# Antibody Fv variants against the ascorbate-specific phosphotransferase enzyme IIB component

Target sequence: MLQILTVCGAGLGSSFACQMSVDAVLKELGVEAKLDHTDISSVGGAKADIILSGKNFEKQFERYTLDCPTIFLDRLVDKNEIKEKLTPVLKDLGVL

Starting Fv, numbered sequentially along each chain: VH: QITLKESGPTLVKPTQTLTLTCTVSGFSLTTYVVHWIRQPPGKALEWLGVILPGGTAKYNAAFMSRLTITKDNSKNQVVLTMNNMDPVDTATYYCARARGHESGFHYWGQGTLVTVSS VL: DIQMTQSPSSLSASVGDRVTITCKASQDIGDFLAWYQQKPGKAPKLLIYDASNRATGVPDRFSGSGYGTDFTFTISSLQPEDIATYFCQQNYPKPRTFGQGTKLEIK

Predicted complex (target, then binder):
């Protein structure tokens, strides 16, 4: 099952809110996935097929060398942005 | 279709600078990382470095004093520059990409052999 | 750096044989371990990721096991097309490092 992780800073209503917006987009697209959320300090130990985070965290991700696709969003709860950026990655992974 | 292809000179003299280009197709360099790896003839693969989506590179410490990796997202190109080439740097050079969280490189270029000799 | 030590360095076996190659990491890498096949003049082909998972399209005669420092790669019934060099690779932590390879030949 596809594993998708949303990532924000510590103390995190926003990574959960992003997860909910991602869930809505996946339901619209008819894609099943296991969704989870975490903070940026914990992402190095996680295994995920796709990571989504805010653009403002992009520099902090540079402490890690993650091989999975990482999508940096301008707005974490913008379903249109999420759909636009997630769709090509889902096609690459063969789930669309 | 996902492809990576290395291009550049096949012969370089000692002390010269090597520049290789990896041209990618079928994916965005703003989302995926691309690695450079080399293989001296008959020897193990050596990881050289990686270019991150944001444009920062990370390097193998053994090479970082003479290695630069950059990219141009709009041209789908990742560029490796290695200064002060020596005959021991003779190798096939590859660019490579992972697929999802798979802990390995699923996609490889065909490789380009670079010979360093006078 | 994490050193990856493979054994044996070369191996000769008959078609149908079970082949086992080992890889030892100089420190605990969990399951962050991949196995590759490489034929002469070609790029490596990923066979096993996360120590035990077959990559897409890889025949089920190829398997891997291990956790921590000691890893095993197995071909359950050797086929003529399996002549190649096999490498392990760790990707936890940086830099990535590769084993020196095992050259497999059919006798």
């Amino acid at each position: 099952m596809l594993q998708i992780l949303t990532v924000c800073g510590a103390g995190l209503g926003s990574s959960f809110a992003c997860q909910m917006s991602v869930d809505a987009v996946l339901k619209e697209l008819g894609v099943e996935a296991k969704l989870d959320h975490t903070d940026i300090s914990s992402v190095g130990g996680a295994k995920a097929d796709i990571i989504l985070s805010g653009k403002n965290f992009e520099k902090q991700f540079e402490r890690y060398t993650l091989d999975c696709p990482t999508i940096f969003l301008d707005r974490l709860v913008d379903k249109n942005e999420i759909k636009e950026k997630l769709t090509p990655v889902l096609k690459d992974l063969g789930v669309l | 279709q996902i492809t990576l292809k290395e291009s550049g000179p096949t012969l370089v003299k000692p002390t010269q600078t090597l520049t290789l280009t990896c041209t990618v197709s079928g994916f965005s360099l703003t989302t995926y990382v691309v690695h450079w790896i080399r293989q001296p003839p008959g020897k193990a693969l050596e990881w050289l470095g990686v270019i991150l989506p944001g444009g920062t590179a990370k390097y193998n410490a053994a090479f970082m004093s003479r290695l630069t990796i950059t990219k141009d997202n709009s041209k789908n190109q990742v560029v490796l520059t290695m200064n002060n080439m020596d005959p021991v740097d003779t190798a096939t050079y590859y660019c490579a990409r992972a697929r999802g969280h798979e802990s390995g490189f699923h996609y490889w270029g065909q490789g380009t052999l670079v010979t360093v000799s006078s | 750096d994490i050193q990856m030590t493979q054994s044996p360095s070369s191996l000769s076996a008959s078609v149908g044989d079970r082949v086992t190659i080992t890889c030892k990491a100089s420190q605990d890498i969990g399951d962050f371990l991949a196995w590759y096949q490489q034929k002469p003049g070609k790029a490596p082909k990923l066979l096993i990721y996360d120590a035990s998972n077959r990559a897409t399209g890889v025949p089920d005669r190829f398997s891997g096991s291990g956790y921590g420092t000691d890893f095993t790669f197995t071909i359950s019934s050797l086929q003529p097309e399996d002549i190649a060099t096999y490498f392990c690779q760790q990707n936890y932590p940086k830099p990535r490092t590769f084993g020196q390879g095992t050259k497999l030949e059919i006798k």

All structures and changes in binding described here were predicted, not measured.

## VH Arg97Tyr + His101Phe

The first variant changed CDR-H3, where VH Arg97 formed a salt bridge with target Asp92, and VH His101 lay against target Lys47, Ala48 and Asp49, hydrogen-bonding to the last. In predicted binding, it was severely impaired relative to the starting design, which remained the reference. No reliable complex emerged. Losing polar partners for the aspartates may have mattered, but neither replacement was tested alone.

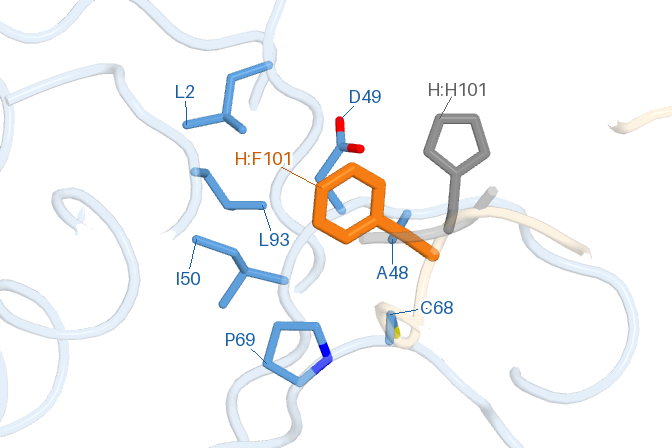
VH His101Phe overlaid on the reference pose, with the old side chain gray, the new one orange, and target residues including Ala48 and Asp49 blue. Each close-up shows one of several predicted models, with close polar atoms joined by dashes; only those that persist from model to model count as bonds in the text.

## VH His101Thr

Threonine replaced VH His101, the hydrogen-bonding partner of target Asp49. With this swap the Fv ended up a far weaker binder in the prediction, and it could not be placed with confidence. A short, beta-branched side chain probably fitted this stretch of target loop poorly.

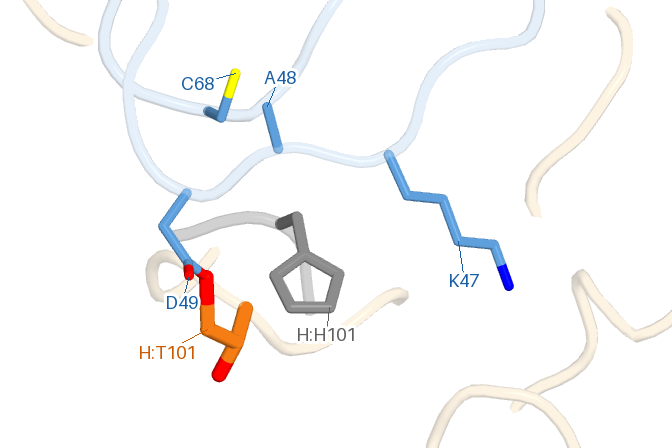
VH His101Thr beside target Lys47, Ala48 and Asp49.

## VH Tyr32Arg

In CDR-H1, VH Tyr32 rested on target Pro69 and hydrogen-bonded to target Asp92. The arginine variant was predicted to bind the target worse, and its position on the target was uncertain. Although arginine could in principle pair with the aspartate, it presumably made a poor substitute for an aromatic ring against the proline.

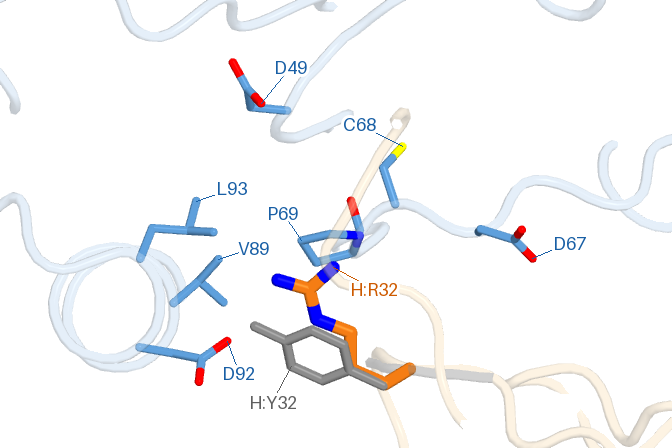
VH Tyr32Arg overlaid on the reference pose, near target Pro69, Asp92 and Leu93.

## VH His35Leu

VH His35, also in CDR-H1, made a hydrogen bond to target Asp67. The leucine variant showed much poorer computed binding and gave no dependable pose. A leucine side chain cannot form hydrogen bonds, so it likely left the carboxylate short of a polar partner.

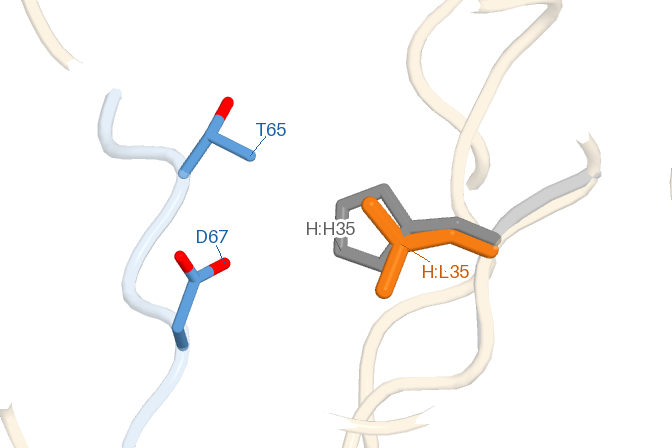
VH His35Leu with target Thr65 and Asp67.

## VH Tyr32Trp

Tryptophan replaced VH Tyr32, which contacted target Pro69 and Asp92. In predicted binding, the variant was improved, and it succeeded the starting design as the reference.

The indole kept both contacts and also reached Leu93 in the target helix, suggesting that a larger ring covered this hydrophobic patch better. Elsewhere, VH Val50 met target Thr65 and VL gained contacts with target Gly44 and Gly45. VH Thr31 lost its backbone hydrogen bond to target Thr70, and CDR-H2 lost some contact with target Glu62.

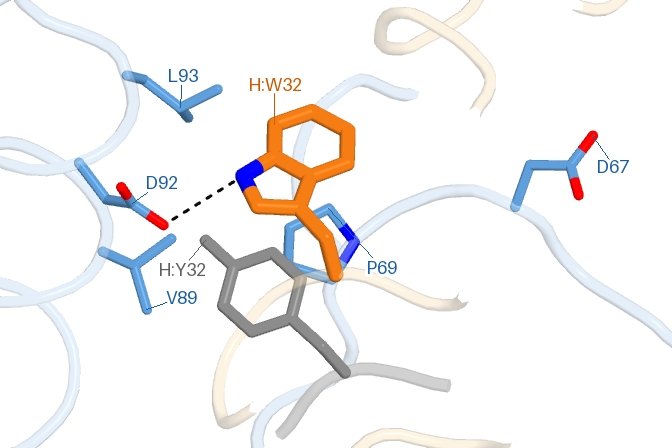
VH Tyr32Trp with target Pro69, Asp92 and Leu93.

## VH Lys58Ile

In CDR-H2, VH Lys58 lay against target Glu62 and hydrogen-bonded to the backbone of target Glu62 and Tyr64. With isoleucine swapped in, the Fv was predicted to be a far weaker binder than the reference. No trustworthy pose was found. The lysine amine probably anchored the loop to target carbonyls, which a shorter hydrocarbon side chain could not do.

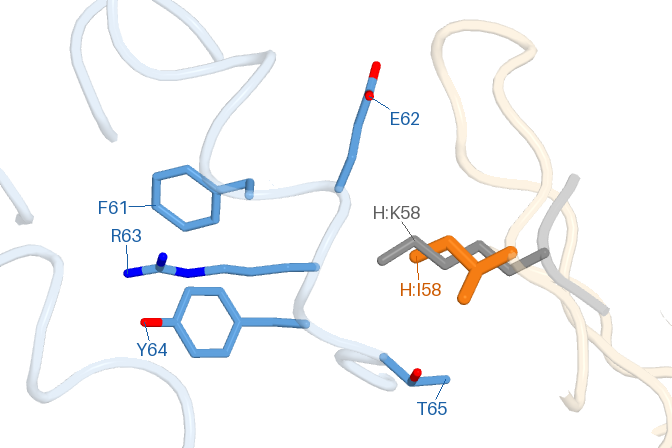
VH Lys58Ile near target Glu62, Arg63 and Tyr64.

## VL Lys94Asp

VL Lys94 in CDR-L3 only grazed target Thr65, and aspartate reversed its charge. The variant was predicted to bind the target better and became the reference.

VL Asp94 hydrogen-bonded to target Thr65, so a short acceptor apparently suited that residue better than a long, flexible cation. VH Leu52 and Thr56 also regained contact with target Glu62, while VH Lys58 stopped resting on it and VL Pro93 lost its contacts with target Gly44 and Thr65.

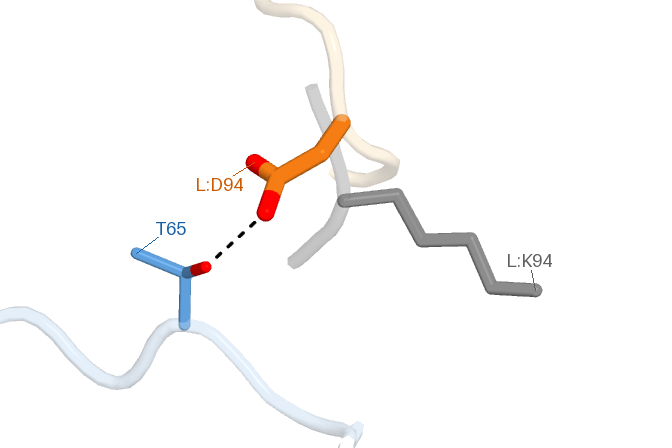
VL Lys94Asp beside target Thr65.

## VH His101Asn

In the reference, VH His101 lay along target Lys47, Ala48 and Asp49, with backbone hydrogen bonds to the latter two and a side-chain bond to Asp49. The asparagine variant showed essentially unchanged predicted binding and was not carried forward. It retained only packing against target Asp49, so the contacts did not explain the tolerance. Asparagine's resemblance to histidine as a compact polar residue may have helped.

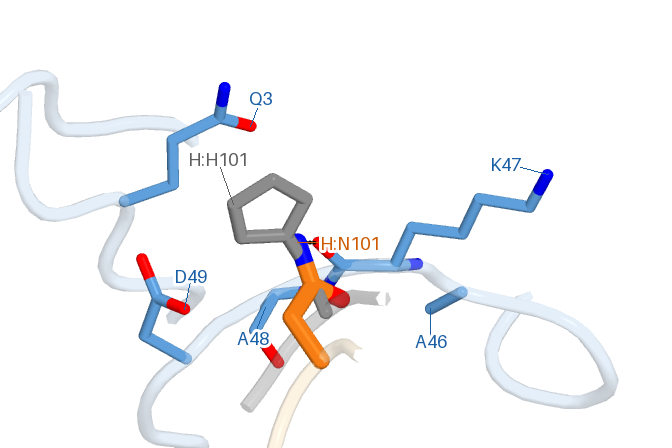
VH His101Asn with target Lys47, Ala48 and Asp49.

## VH Leu52Asn + Ala98Gly

VH Leu52 in CDR-H2 rested against target Glu62, and VH Ala98 in CDR-H3 against target Asp67. With asparagine and glycine in their respective places, modelled binding was improved, and both replacements entered the reference.

Each new residue only brushed its former partner. However, VH Gly100 gained a backbone hydrogen bond with target Asp67, and VH Trp32 extended onto target Asp67 and Cys68. VH Thr56 parted from target Glu62, and VH His101 from target Lys47. Glycine may have let CDR-H3 settle closer, and asparagine may have suited the charged surroundings, but their contributions could not be separated.

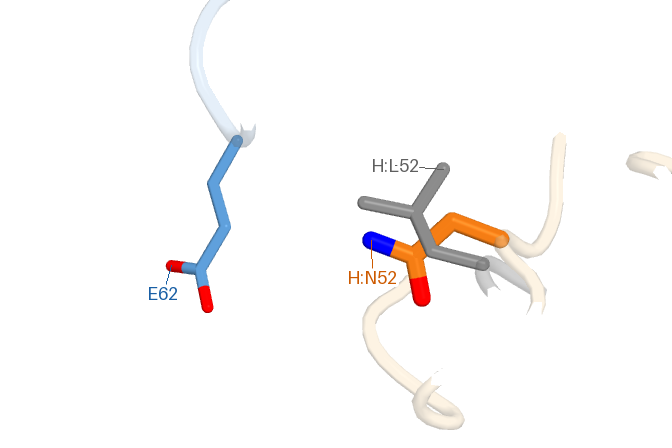
VH Leu52Asn beside target Glu62.

## VH Pro53Phe

VH Pro53 in CDR-H2 had no consistent contact with the target. Swapping in phenylalanine left the Fv a much weaker binder in the prediction. The new ring reached target Thr70, and VH His101 regained target Lys47, so the contacts did not account for the drop. Proline may have been holding the loop in a useful shape.

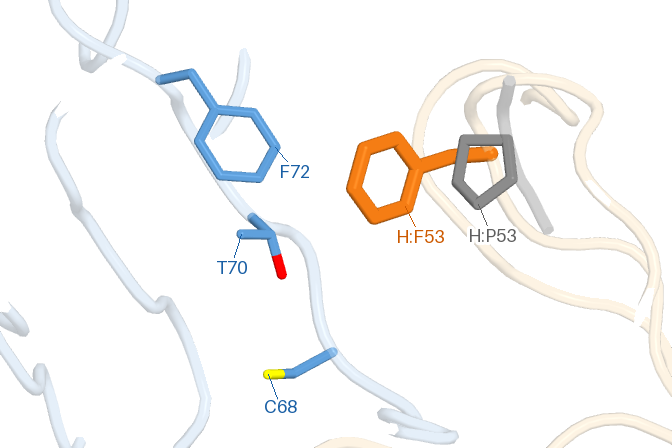
VH Pro53Phe near target Cys68, Thr70 and Phe72.

## VL Asp94Leu

Leucine replaced VL Asp94, which hydrogen-bonded to target Thr65. The variant was predicted to bind the target far worse. Leucine still touched the threonine but could not bond to it, and VL Phe32 and Tyr92 lost contact with target Gly45 and Gly44, respectively. Together with the lysine comparison, this suggested that the position needed a hydrogen-bond acceptor more than simple contact.

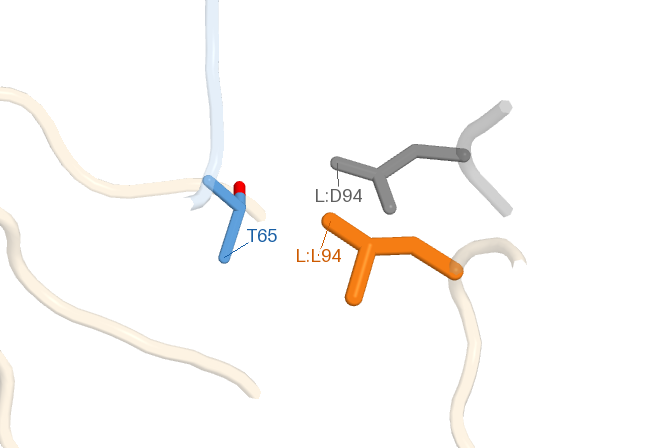
VL Asp94Leu beside target Thr65.

## VH Val33Arg

VH Val33 in CDR-H1 sat against target Asp67, and arginine placed a positive charge at that position. The variant showed much poorer predicted binding. Instead of pairing with the aspartate, arginine lay against target Leu66 and hydrogen-bonded to its backbone. VH Trp32 lost target Asp67 and Cys68, and VH Val50 lost target Thr65. The long side chain probably disturbed the close fit around this loop, outweighing new contacts made by VH Thr31 and Thr56.

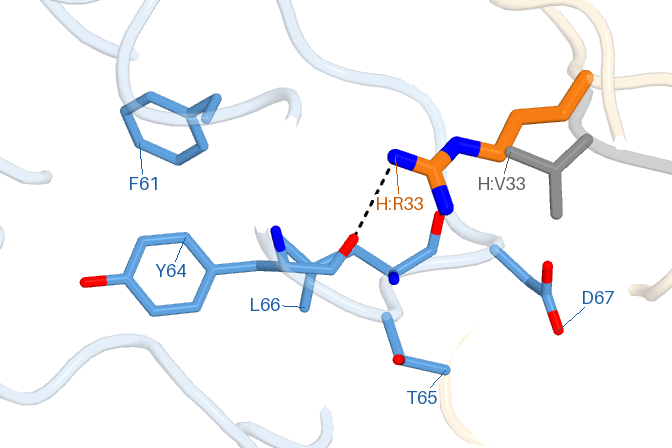
VH Val33Arg with target Thr65, Leu66 and Asp67.

## VH Trp32Tyr + Val33Arg

This variant combined the same arginine with a return to tyrosine next door. In the reference, VH Trp32 covered target Asp67, Cys68, Pro69 and Leu93, while VH Val33 touched target Asp67. Computed binding was greatly impaired.

The pose shifted, with tyrosine contacting target Pro69 and Asp92, and arginine forming a salt bridge with target Asp67 and a hydrogen bond to the backbone of target Tyr64. VH Gly100 lost its backbone bond with target Asp67. Even a salt bridge apparently could not make up for the altered fit, and arginine alone had already produced a large predicted loss.

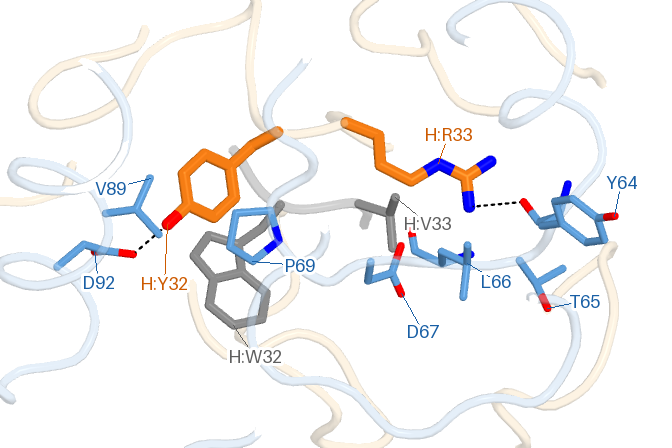
VH Trp32Tyr + Val33Arg with target Tyr64, Asp67, Pro69 and Asp92.

## VH His101Trp

VH His101 now touched target Gln3, Ala48 and Asp49 and hydrogen-bonded to the latter two. With tryptophan in its place, the Fv ended up a far weaker predicted binder. The indole lay along target Lys47, Ala48 and Asp49 and kept a side-chain bond to the aspartate. The backbone bonds disappeared, however, and VH Trp32 lost target Asp67 and Cys68. The larger ring was likely too bulky for the loop to seat closely.

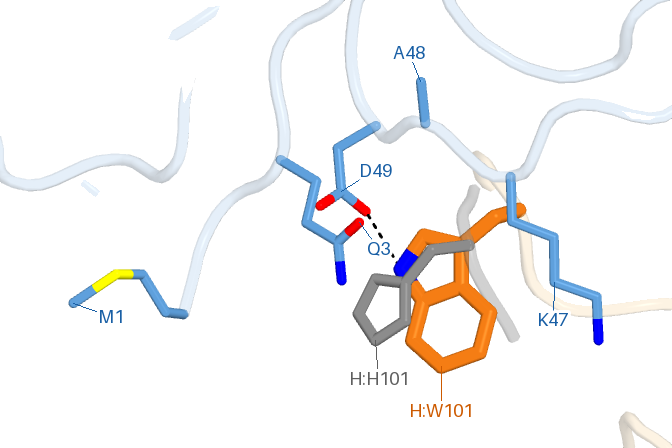
VH His101Trp near target Gln3, Lys47, Ala48 and Asp49.

## VH His101Asn, repeated

Asparagine again replaced VH His101, this time in the reference carrying VH Asn52 and Gly98, where histidine contacted target Gln3, Ala48 and Asp49. The variant was predicted to bind the target worse. Asparagine touched target Lys47 and Asp49 and kept the backbone bond with Ala48, but lost the Gln3 contact and the hydrogen bonds to Asp49. Given the earlier neutral result, the value of histidine seemed to depend on the surrounding loops.

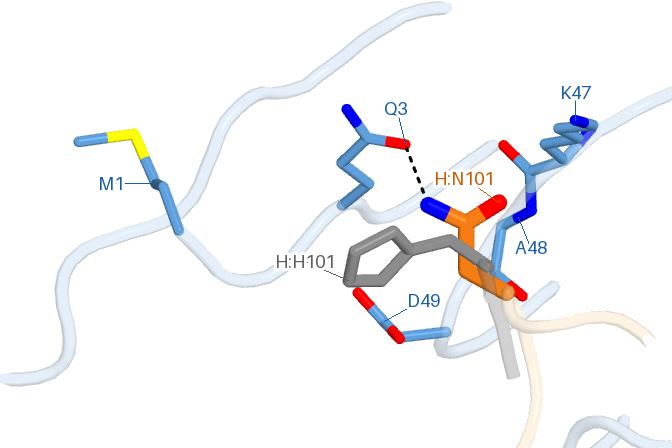
VH His101Asn with target Gln3, Lys47, Ala48 and Asp49.

## VH Arg99Thr

VH Arg99 in CDR-H3 made only glancing contact with target Asp49 and Asp67. The threonine variant showed poorer modelled binding and was set aside. Threonine still brushed target Asp49, but VH Gly100 lost its backbone bond with target Asp67, and VH Trp32 lost target Asp67 and Cys68. Arginine may have supported the loop's shape or supplied favorable charge near the aspartates.

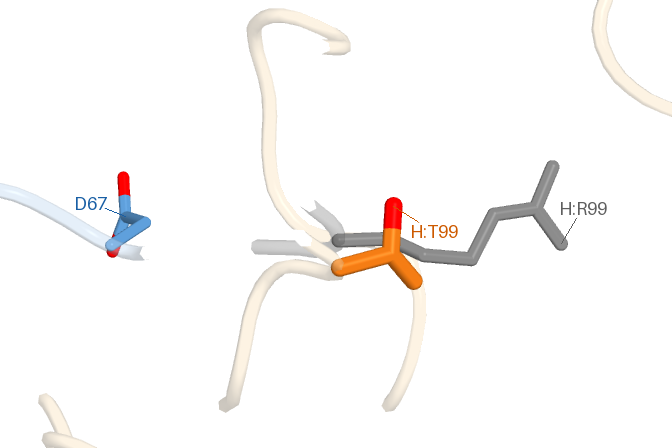
VH Arg99Thr near target Asp67.

## The resulting design and the target's preferences

The best design overall carried VH Tyr32Trp + Leu52Asn + Ala98Gly and VL Lys94Asp, and was predicted to bind far better than the starting Fv.

Final sequence: VH: QITLKESGPTLVKPTQTLTLTCTVSGFSLTTWVVHWIRQPPGKALEWLGVINPGGTAKYNAAFMSRLTITKDNSKNQVVLTMNNMDPVDTATYYCARGRGHESGFHYWGQGTLVTVSS VL: DIQMTQSPSSLSASVGDRVTITCKASQDIGDFLAWYQQKPGKAPKLLIYDASNRATGVPDRFSGSGYGTDFTFTISSLQPEDIATYFCQQNYPDPRTFGQGTKLEIK

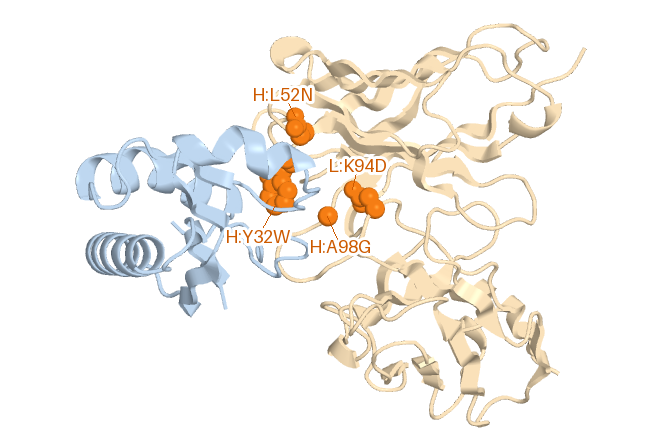
The whole final complex, with the target pale blue, the Fv pale orange and the side chains that differ from the start as orange spheres.

The predictions favored a close, largely polar fit around the target loop from Thr65 to Pro69. Target Asp67 was central, engaged by VH His35, the VH Gly100 backbone and a salt bridge from VL Arg96. Target Thr65 was best served by a short acceptor at VL 94 and by VH Lys58, which also bonded to the backbone of target Arg63. A large aromatic residue at VH 32 spanned target Pro69 and Leu93.

On the neighboring target loop, histidine at VH 101 was the most dependable partner for Ala48 and Asp49. VL Asp31 and Asp50 paired with target Lys47, and VL Phe32 and Tyr92 covered the adjacent glycines, although these positions were never varied. Asparagine at VH 52 and glycine at VH 98 were favored as a pair.

The predictions disfavored hydrocarbon side chains in place of the hydrogen-bonding ones at VH 35, VH 58 and VL 94, arginine at VH 32 or 33, and larger rings or threonine at VH 101. They also favored keeping VH Pro53 and Arg99, despite how little either touched the target.